Scientist: The target is a DUF885 domain-containing protein from Pseudomonadota.

Target sequence: MKTQKTEKKIVIDDYNQMVKEAEEDVRPYFYKFPSSPVEVRPVPEYSEKTAAGGYYQSPSLDGSRPGVFYANLYDIKQTPKYGMRTLTFHEAVPGHHFQLALNIENEELTLYRRLGYSTSAHTEGWALYAEQLGVEVGMTKNLYDELGVLQSEMFRANRLVVDTGIHHKKWTREKAMDYMKKTTGMSDTEVRVEIERYIVWPAQATSYKMGMIKILELRERAKSALGEKFDLRDFHSIVLDHGIVPLFVLEDLIDQWIEESLSV

Starting minibinder: DREAARILAFILRQFGQLVRYIGPDGDDDIIIFLLRFIVRFLRRHSHNSRFNRSFRRFLDDNPRVLRLYRRYFQ

Folding the sequences together gives this model.
């Protein structure tokens, strides 16, 4: 009979395999790839009760530490298998690891921009874009993976409802938890963790949505303008190769790329 | 396939509750944005009768979404 530690190791092994698969599957859609590796680790026990369902930690500048996708396995039954590949796309490949490792590795950026500057609209927007890219280019392996991506999008939308409820409608913690439980079906443990995060970090849900919507809009703008000249790898290069920037800078970079491409 | 249909039905209920929260004067663009992902899923699985029935029931229960679906996705 398996122990809880054995079950967590199996889930971590599954995540690491999903990372390897995503690294293979993503190659046709990018010109640049991080040199730093990424691995999956469980969230440390001392922070399990307060940590998100998953998060990413960047590699060190000197290469002594890899990128790490931390998976929260506190309540392993509340980690449905059909959501695992979605989280892998988001936290690792081609989501946060691709963006943040390439940012650290970009020697054309100042040290502050490599290590200190970030904006959640760009970083979380890219990670949500990566989830959709995974479906669009066939990195999902089955019907349940695709449902996982759809569930992730609905989860992000509910964060907007809860965030506005807490911070604009003065919802109590209990009301926010009740709403989230009813609309997501998450366990009491998961709901508590998420609500405590929303109380501490207002507007994060809004940044996710604005960034994702803008990146998708810019892709459609480029496709429309460039037609046969549009190459998804070029688009991804513009989004990632200039480092993390405010969305209005990203928009300027995309529009400049479109104009230059049409002049040749 | 029954389990996949249950997951989809749950996702659609979540969407319906969000639409009710947004309210009649709320932002149609958000509803259209989210509906795009649902429609993409359904088109990729267009032969699944359980999914099609679940979506039809959802649209019948959510007239605002039905109007947006007809306008932007049909």
């Amino acid at each position: 009979m398996k122990t809880q530690k054995t079950e967590k190791k199996i889930v971590i092994d599954d995540y690491n395999q999903m990372v390897k698969e995503a690294e293979e599957d993503v190659r046709p859609y990018f010109y640049k790839f991080p040199s730093s590796p990424v691995e999956v680790r469980p969230v440390p026990e001392y922070s399990e009760k307060t940590a998100a369902g998953g998060y990413y930690q960047s590699p060190s500048l000197d290469g002594s530490r890899p990128g790490v996708f931390y998976a929260n396995l506190y309540d392993i039954k509340q980690t449905p298998k059909y959501g695992m590949r979605t989280l892998t796309f988001h936290e690792a490949v081609p989501g946060h690891h691709f963006q943040l490792a390439l940012n650290i590795e970009n020697e054309e950026l100042t040290l502050y921009r490599r290590l200190g500057y970030s904006t959640s609209a760009h970083t979380e927007g890219w990670a949500l874009y990566a989830e959709q890219l995974g479906v669009e280019v066939g990195m999902t392996k089955n019907l349940y993976d695709e449902l996982g991506v759809l569930q992730s999008e609905m989860f992000r939308a509910n964060r907007l409802v809860v965030d506005t409820g807490i911070h604009h409608k003065k919802w109590t913690r209990e009301k926010a938890m009740d709403y989230m439980k009813k609309t997501t079906g998450m366990s009491d443990t998961e709901v508590r963790v998420e609500i405590e995060r929303y109380i501490v970090w207002p507007a994060q849900a809004t940044s996710y949505k604005m960034g994702m919507i803008k990146i998708l809009e810019l892709r459609e703008r480029a496709k429309s303008a460039l037609g046969e000249k549009f190459d998804l790898r070029d688009f991804h290069s513009i989004v990632l190769d200039h480092g993390i920037v405010p969305l209005f800078v990203l928009e300027d970079l995309i529009d400049q790329w479109i104009e230059e491409s049409l002049s040749v | 396939d029954r389990e996949a249909a249950r997951i989809l039905a749950f996702i659609l209920r979540q969407f319906g509750q969000l639409v009710r929260y947004i309210g009649p004067d709320g932002d149609d663009d958000i509803i259209i944005f989210l509906l795009r992902f649902i429609v993409r899923f359904l088109r990729r699985h267009s032969h699944n009768s359980r999914f099609n029935r679940s979506f039809r029931r959802f649209l019948d229960d959510n007239p605002r979404v039905l109007r947006l679906y007809r306008r932007y996705f049909q």

Every structure and binding effect here is a computed prediction, not a measurement.

What does the binder edit pair Ile7→Val/Leu18→Ile do to the strength of the complex?

Colleague: Nothing notable is predicted, so the starting design remains the baseline. In the binder's first helix, the shorter Val7 keeps target Tyr82 and Leu147 but lets go of Tyr144. Ile18 retains target Ala157 and Val161 and adds Asn158. Both sites seem to tolerate modest hydrophobic reshaping.

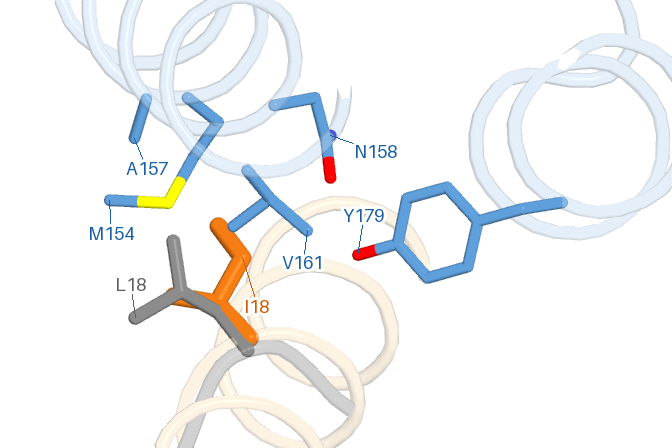
Binder Leu18→Ile near target Ala157, Asn158 and Val161, with the old side chain gray, the new one orange and target residues blue. Here and below, any dashes link polar atoms that lie close in one sampled model; some don't hold up in repeat predictions, and the text doesn't count them.

Scientist: Is binding preserved with Leu8→Lys/Leu34→Phe?

Colleague: No, predicted binding falls sharply, and we drop both. Leu8 rests against target Leu147, and Leu34, in the second helix, against target Glu153 and Ala157. The edited binder can't be placed reliably, so its contacts are unknown. A charge beside Leu147 or a bulky ring at 34 could be responsible.

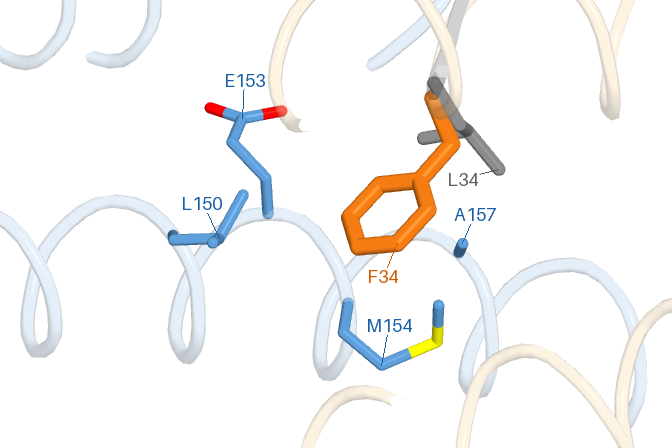
Binder Leu34→Phe with target Leu150, Glu153, Met154 and Ala157.

Scientist: Would Leu42→Val be worth keeping for binding purposes?

Colleague: Not especially; predicted binding barely changes, and the baseline stands. Neither side chain at this second-helix position touches the target consistently. Elsewhere, binder Tyr21 loses its hydrogen bond to target Thr164, apparently at little cost.

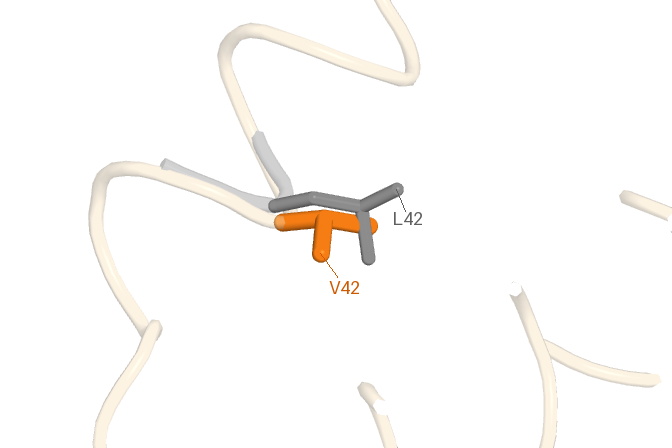
Binder Leu42→Val, with no target residue close enough to show.

Scientist: How's binding affected by Phe10→Leu/Ile11→Met?

Colleague: Negatively, in the prediction, so neither stays. In the first helix, Phe10 reaches target Thr184, while Leu10 finds no lasting partner. Met11 keeps target Leu150 and Gln151 but trades Met154 for Leu147. Binder Gln14 also loses target Met154 and its hydrogen bond to Gln151. This stretch probably fits less snugly, though either edit could be the cause.

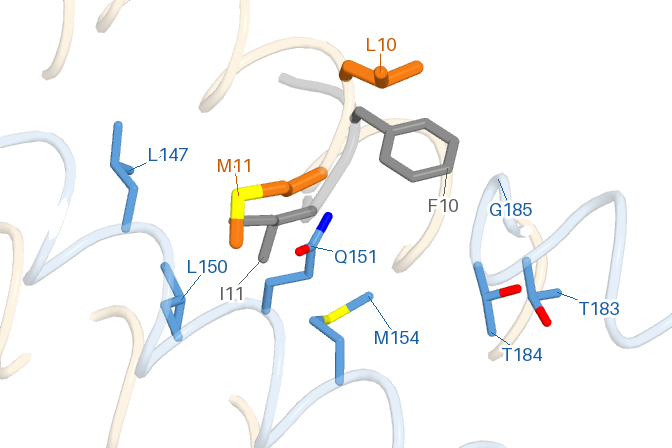
Binder Phe10→Leu/Ile11→Met near target Leu147, Leu150, Gln151, Met154 and Thr184.

Scientist: What does Phe41→Ile/Arg44→Ala do to the complex?

Colleague: It's predicted to weaken it greatly, and we keep the baseline. In the second helix, Phe41 covers target Leu143, Glu146, Leu147 and Leu150, whereas Ile41 reaches only Glu146 and Leu150. Ala44 gives up arginine's contact with target Val135 and its salt bridge to Glu146. Hydrophobic cover and charge pairing go together, so I can't divide the blame.

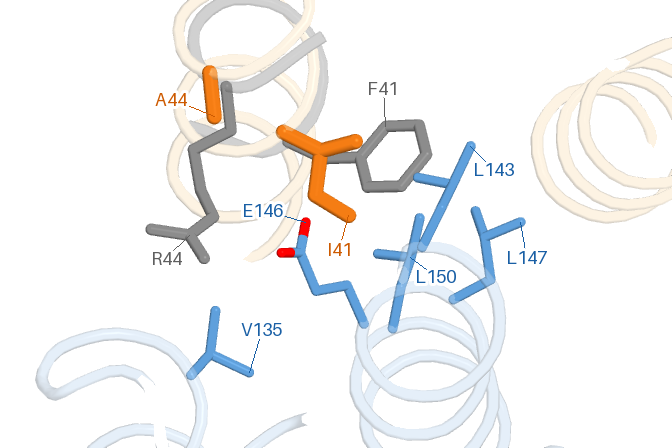
Binder Phe41→Ile/Arg44→Ala with target Val135, Leu143, Glu146, Leu147 and Leu150.

Scientist: Does binding hold up with Glu3→Arg/Arg44→Tyr?

Colleague: No, it's predicted to be much weaker, so both are discarded. Early in the first helix, Arg3 lies against target Tyr144, which Glu3 only grazes. Tyr44, however, loses target Val135 and the Glu146 salt bridge. Arg44's removal is common to this design and the previous one, suggesting it matters, though neither isolates it.

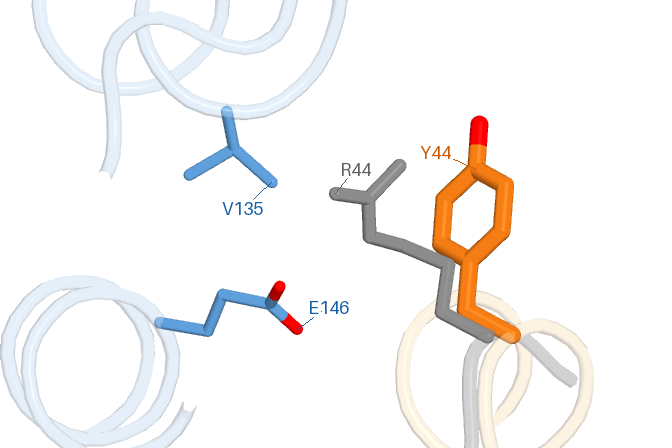
Binder Arg44→Tyr with target Val135 and Glu146.

Scientist: If Ile30→Leu/Phe37→Met were adopted, would it help?

Colleague: Yes, predicted binding improves, making this the baseline. In the second helix, Ile30 leans on target Lys209, while Leu30 just brushes it and Leu160. Met37 keeps target Gln132 and Glu153 and exchanges Met212 for Leu150. Binder Phe33 gains Glu153, and Tyr21 shifts from target Val161 and Thr164 to Tyr179. Flexible methionine may settle better here than a rigid ring, but the credit belongs to the pair.

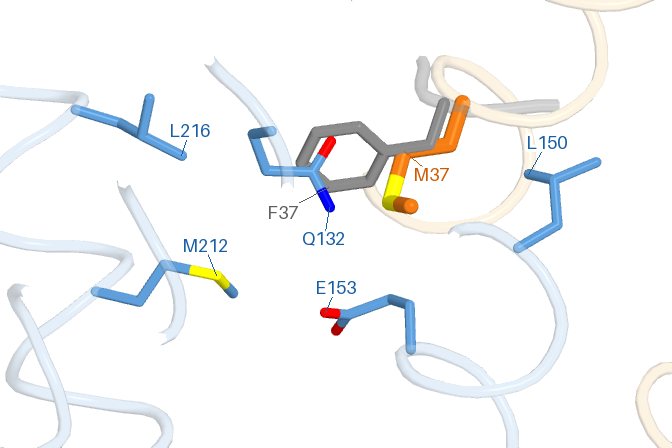
Binder Phe37→Met with target Gln132, Leu150, Glu153 and Met212.

Scientist: How does Met37→Phe/Phe41→Ala affect binding?

Colleague: Very negatively, by prediction, so Met37 and Phe41 stay. Phe37 returns from target Leu150 to Met212. Ala41 abandons target Glu146 and Leu147 and hardly reaches Leu150. Since the starting design accommodates Phe37, I suspect mainly the hydrophobic surface uncovered at 41, although reversing the edit at 37 may contribute.

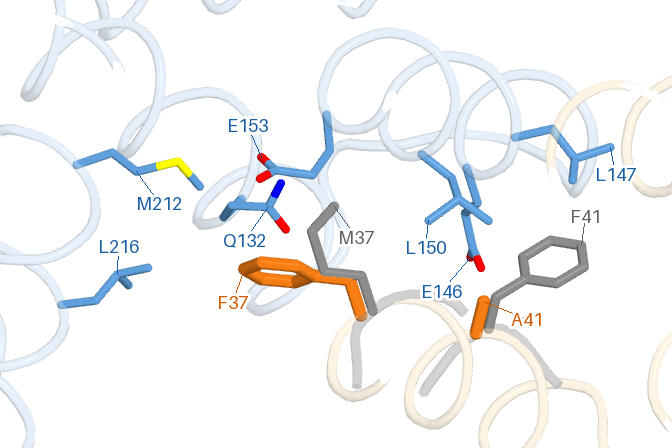
Binder Met37→Phe/Phe41→Ala near target Gln132, Glu146, Leu147, Leu150 and Met212.

Scientist: What does Asp1→Val/Phe15→Tyr do to binding strength?

Colleague: It lowers the predicted strength, and we pass on it. At the binder's N-terminus, Asp1 hydrogen-bonds to target Tyr144, which Val1 only skims. In the first helix, Tyr15 meets target Met154 just as Phe15 does. The lost hydrogen bond is the clearer change, but the added hydroxyl could also cost something.

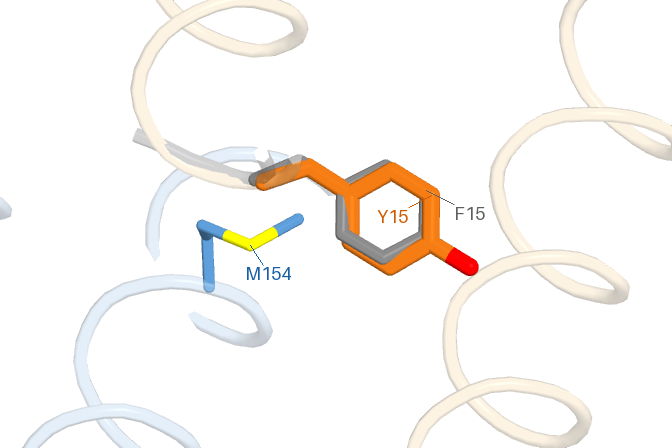
Binder Phe15→Tyr beside target Met154.

Scientist: Is binding preserved in the Leu18→Met/Tyr21→Phe design?

Colleague: Yes, essentially, the prediction says, and the baseline is unchanged. Met18 keeps target Ala157 and Val161, swapping Asn158 for Met154. Further along the first helix, Phe21 sits against target Trp171 and Tyr179 as tyrosine does, so the ring seems to matter more than its hydroxyl.

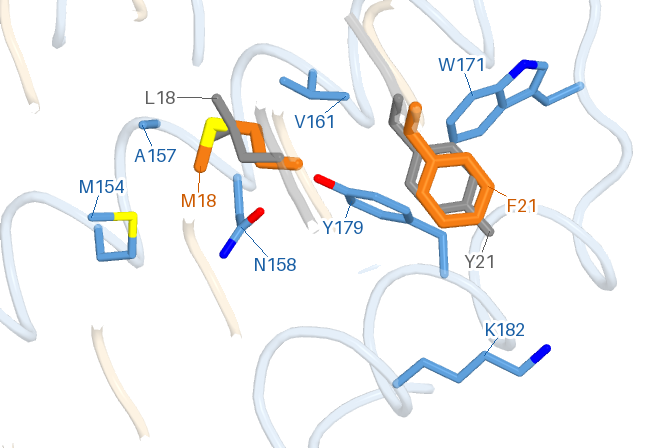
Binder Leu18→Met/Tyr21→Phe near target Met154, Ala157, Val161, Trp171 and Tyr179.

Scientist: Would Asp1→Val be worth adopting on its own?

Colleague: No, predicted binding declines, so Asp1 stays. Val1 hydrogen-bonds to target Tyr144 through the backbone, but its nonpolar side chain can't stand in for a carboxylate, which may explain the loss. This edit could therefore account for the earlier decline without Tyr15 contributing.

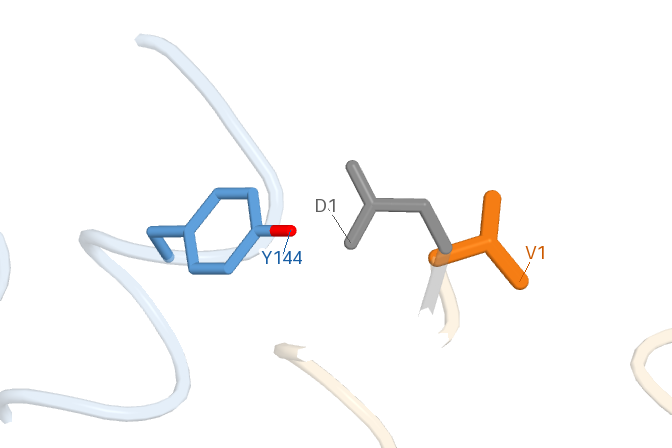
Binder Asp1→Val beside target Tyr144.

Scientist: How's binding affected by Ile22→Arg?

Colleague: Positively, as modelled, and this becomes the baseline. Both side chains at this first-helix position make only glancing contact with target Val161 and Lys169, and binder Phe33 loses target Lys209. The contacts don't explain the gain.

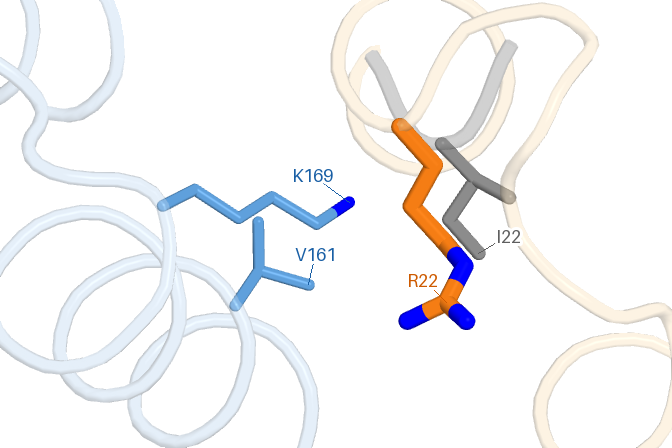
Binder Ile22→Arg near target Val161 and Lys169.

Scientist: What does Gln14→Ser/Leu34→Glu do to the strength of the complex?

Colleague: It's predicted to strengthen it, so both join the baseline. Gln14 hydrogen-bonds to target Gln151 and touches Met154 and Thr183. The shorter Ser14 stays against Thr183 and hydrogen-bonds to its backbone and to Asn158. Leu34 lies against target Met154 and Ala157; Glu34 keeps Ala157 and forms a salt bridge with Lys209, though it also presses against the like-charged Glu153. The new polar pairings plausibly outweigh that repulsion, but neither edit is isolated.

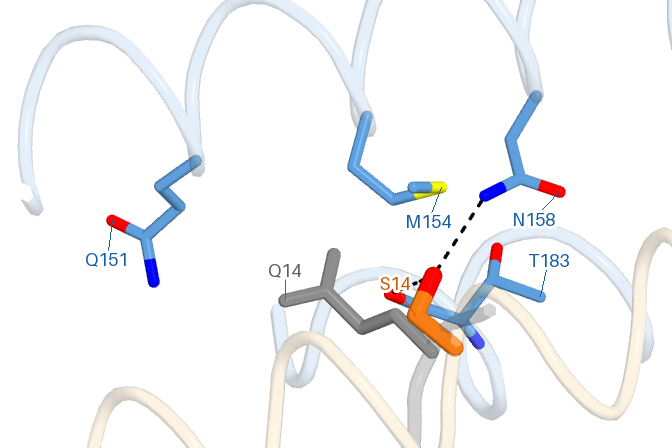
Binder Gln14→Ser with target Gln151, Met154, Asn158 and Thr183.

Scientist: Is binding preserved with Ile7→Phe/Leu18→Met?

Colleague: Yes, it's predicted to be about the same, and we don't carry them forward. Phe7 keeps target Tyr82 and Leu147 while exchanging Tyr144 for Gln151. Met18 holds target Val161 but loses Ala157. Position 7 appears to have room for a ring, without an evident benefit.

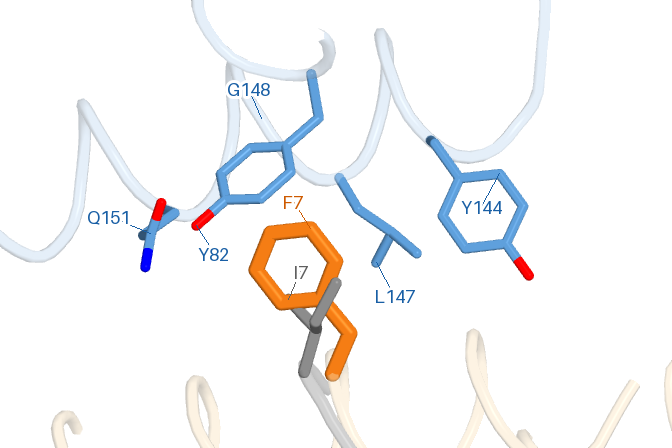
Binder Ile7→Phe near target Tyr82, Tyr144, Leu147 and Gln151.

Scientist: Would Leu18→Met alone be worth keeping?

Colleague: Not especially; predicted binding hardly moves, so Leu18 stays. Met18 again keeps target Val161 and loses Ala157, now with a backbone hydrogen bond to target Tyr179. The trade looks roughly even.

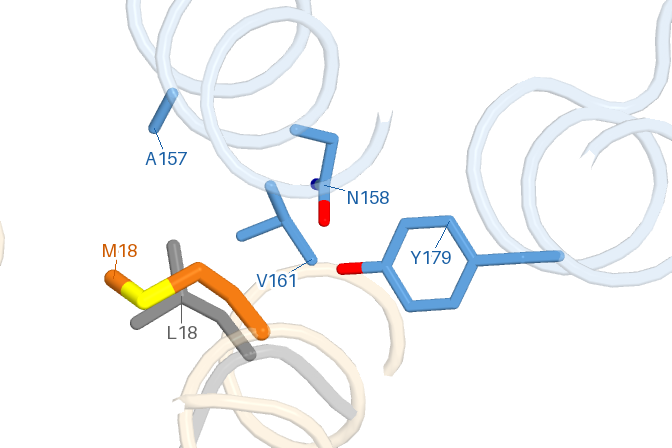
Binder Leu18→Met with target Ala157, Asn158, Val161 and Tyr179.

Scientist: Which design is best overall?

Colleague: The one carrying Gln14→Ser/Ile22→Arg/Ile30→Leu/Leu34→Glu/Phe37→Met. It's predicted to bind far better than the start, with a confidently modelled interface.

Final sequence: DREAARILAFILRSFGQLVRYRGPDGDDDLIIFELRMIVRFLRRHSHNSRFNRSFRRFLDDNPRVLRLYRRYFQ

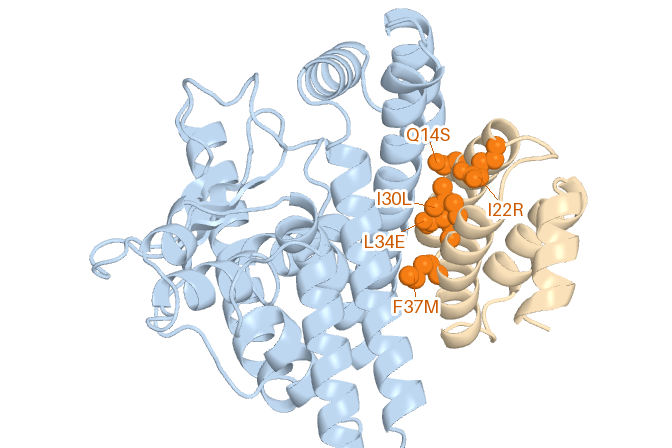
The whole final complex, with the target pale blue, the binder pale orange and side chains that differ from the start as orange spheres.

Scientist: So what does this target want from a binder?

Colleague: The predictions favor a largely hydrophobic face on the first two helices. Binder Phe41 covers the target patch of Leu143, Leu147 and Leu150, with Ile11 and Phe15 against target Met154. Phe10 reaches target Thr184, a ring at 21 meets target Trp171 and Tyr179, and Phe33, never varied, contacts target Met212, Ile213 and Leu216. Binder positions 7 and 18 accept several hydrophobic shapes, and Leu30 with Met37 is favored as a pair.

Among polar residues, they favor a small hydrogen-bonding side chain at 14, facing target Asn158 and Thr183, together with an acid at 34, facing Lys209. Binder Arg40 and His45 pair with target Glu136 and Glu146 respectively. Arg44 appears worth retaining, although it ends up bonding to target Val135's backbone instead of Glu146. Arg22 helps for unclear reasons, and aspartate is preferred to valine at position 1.

The predictions argue against shrinking Phe41, replacing Arg44, or combining Lys8 with Phe34 or Leu10 with Met11, though all those warnings come from paired edits.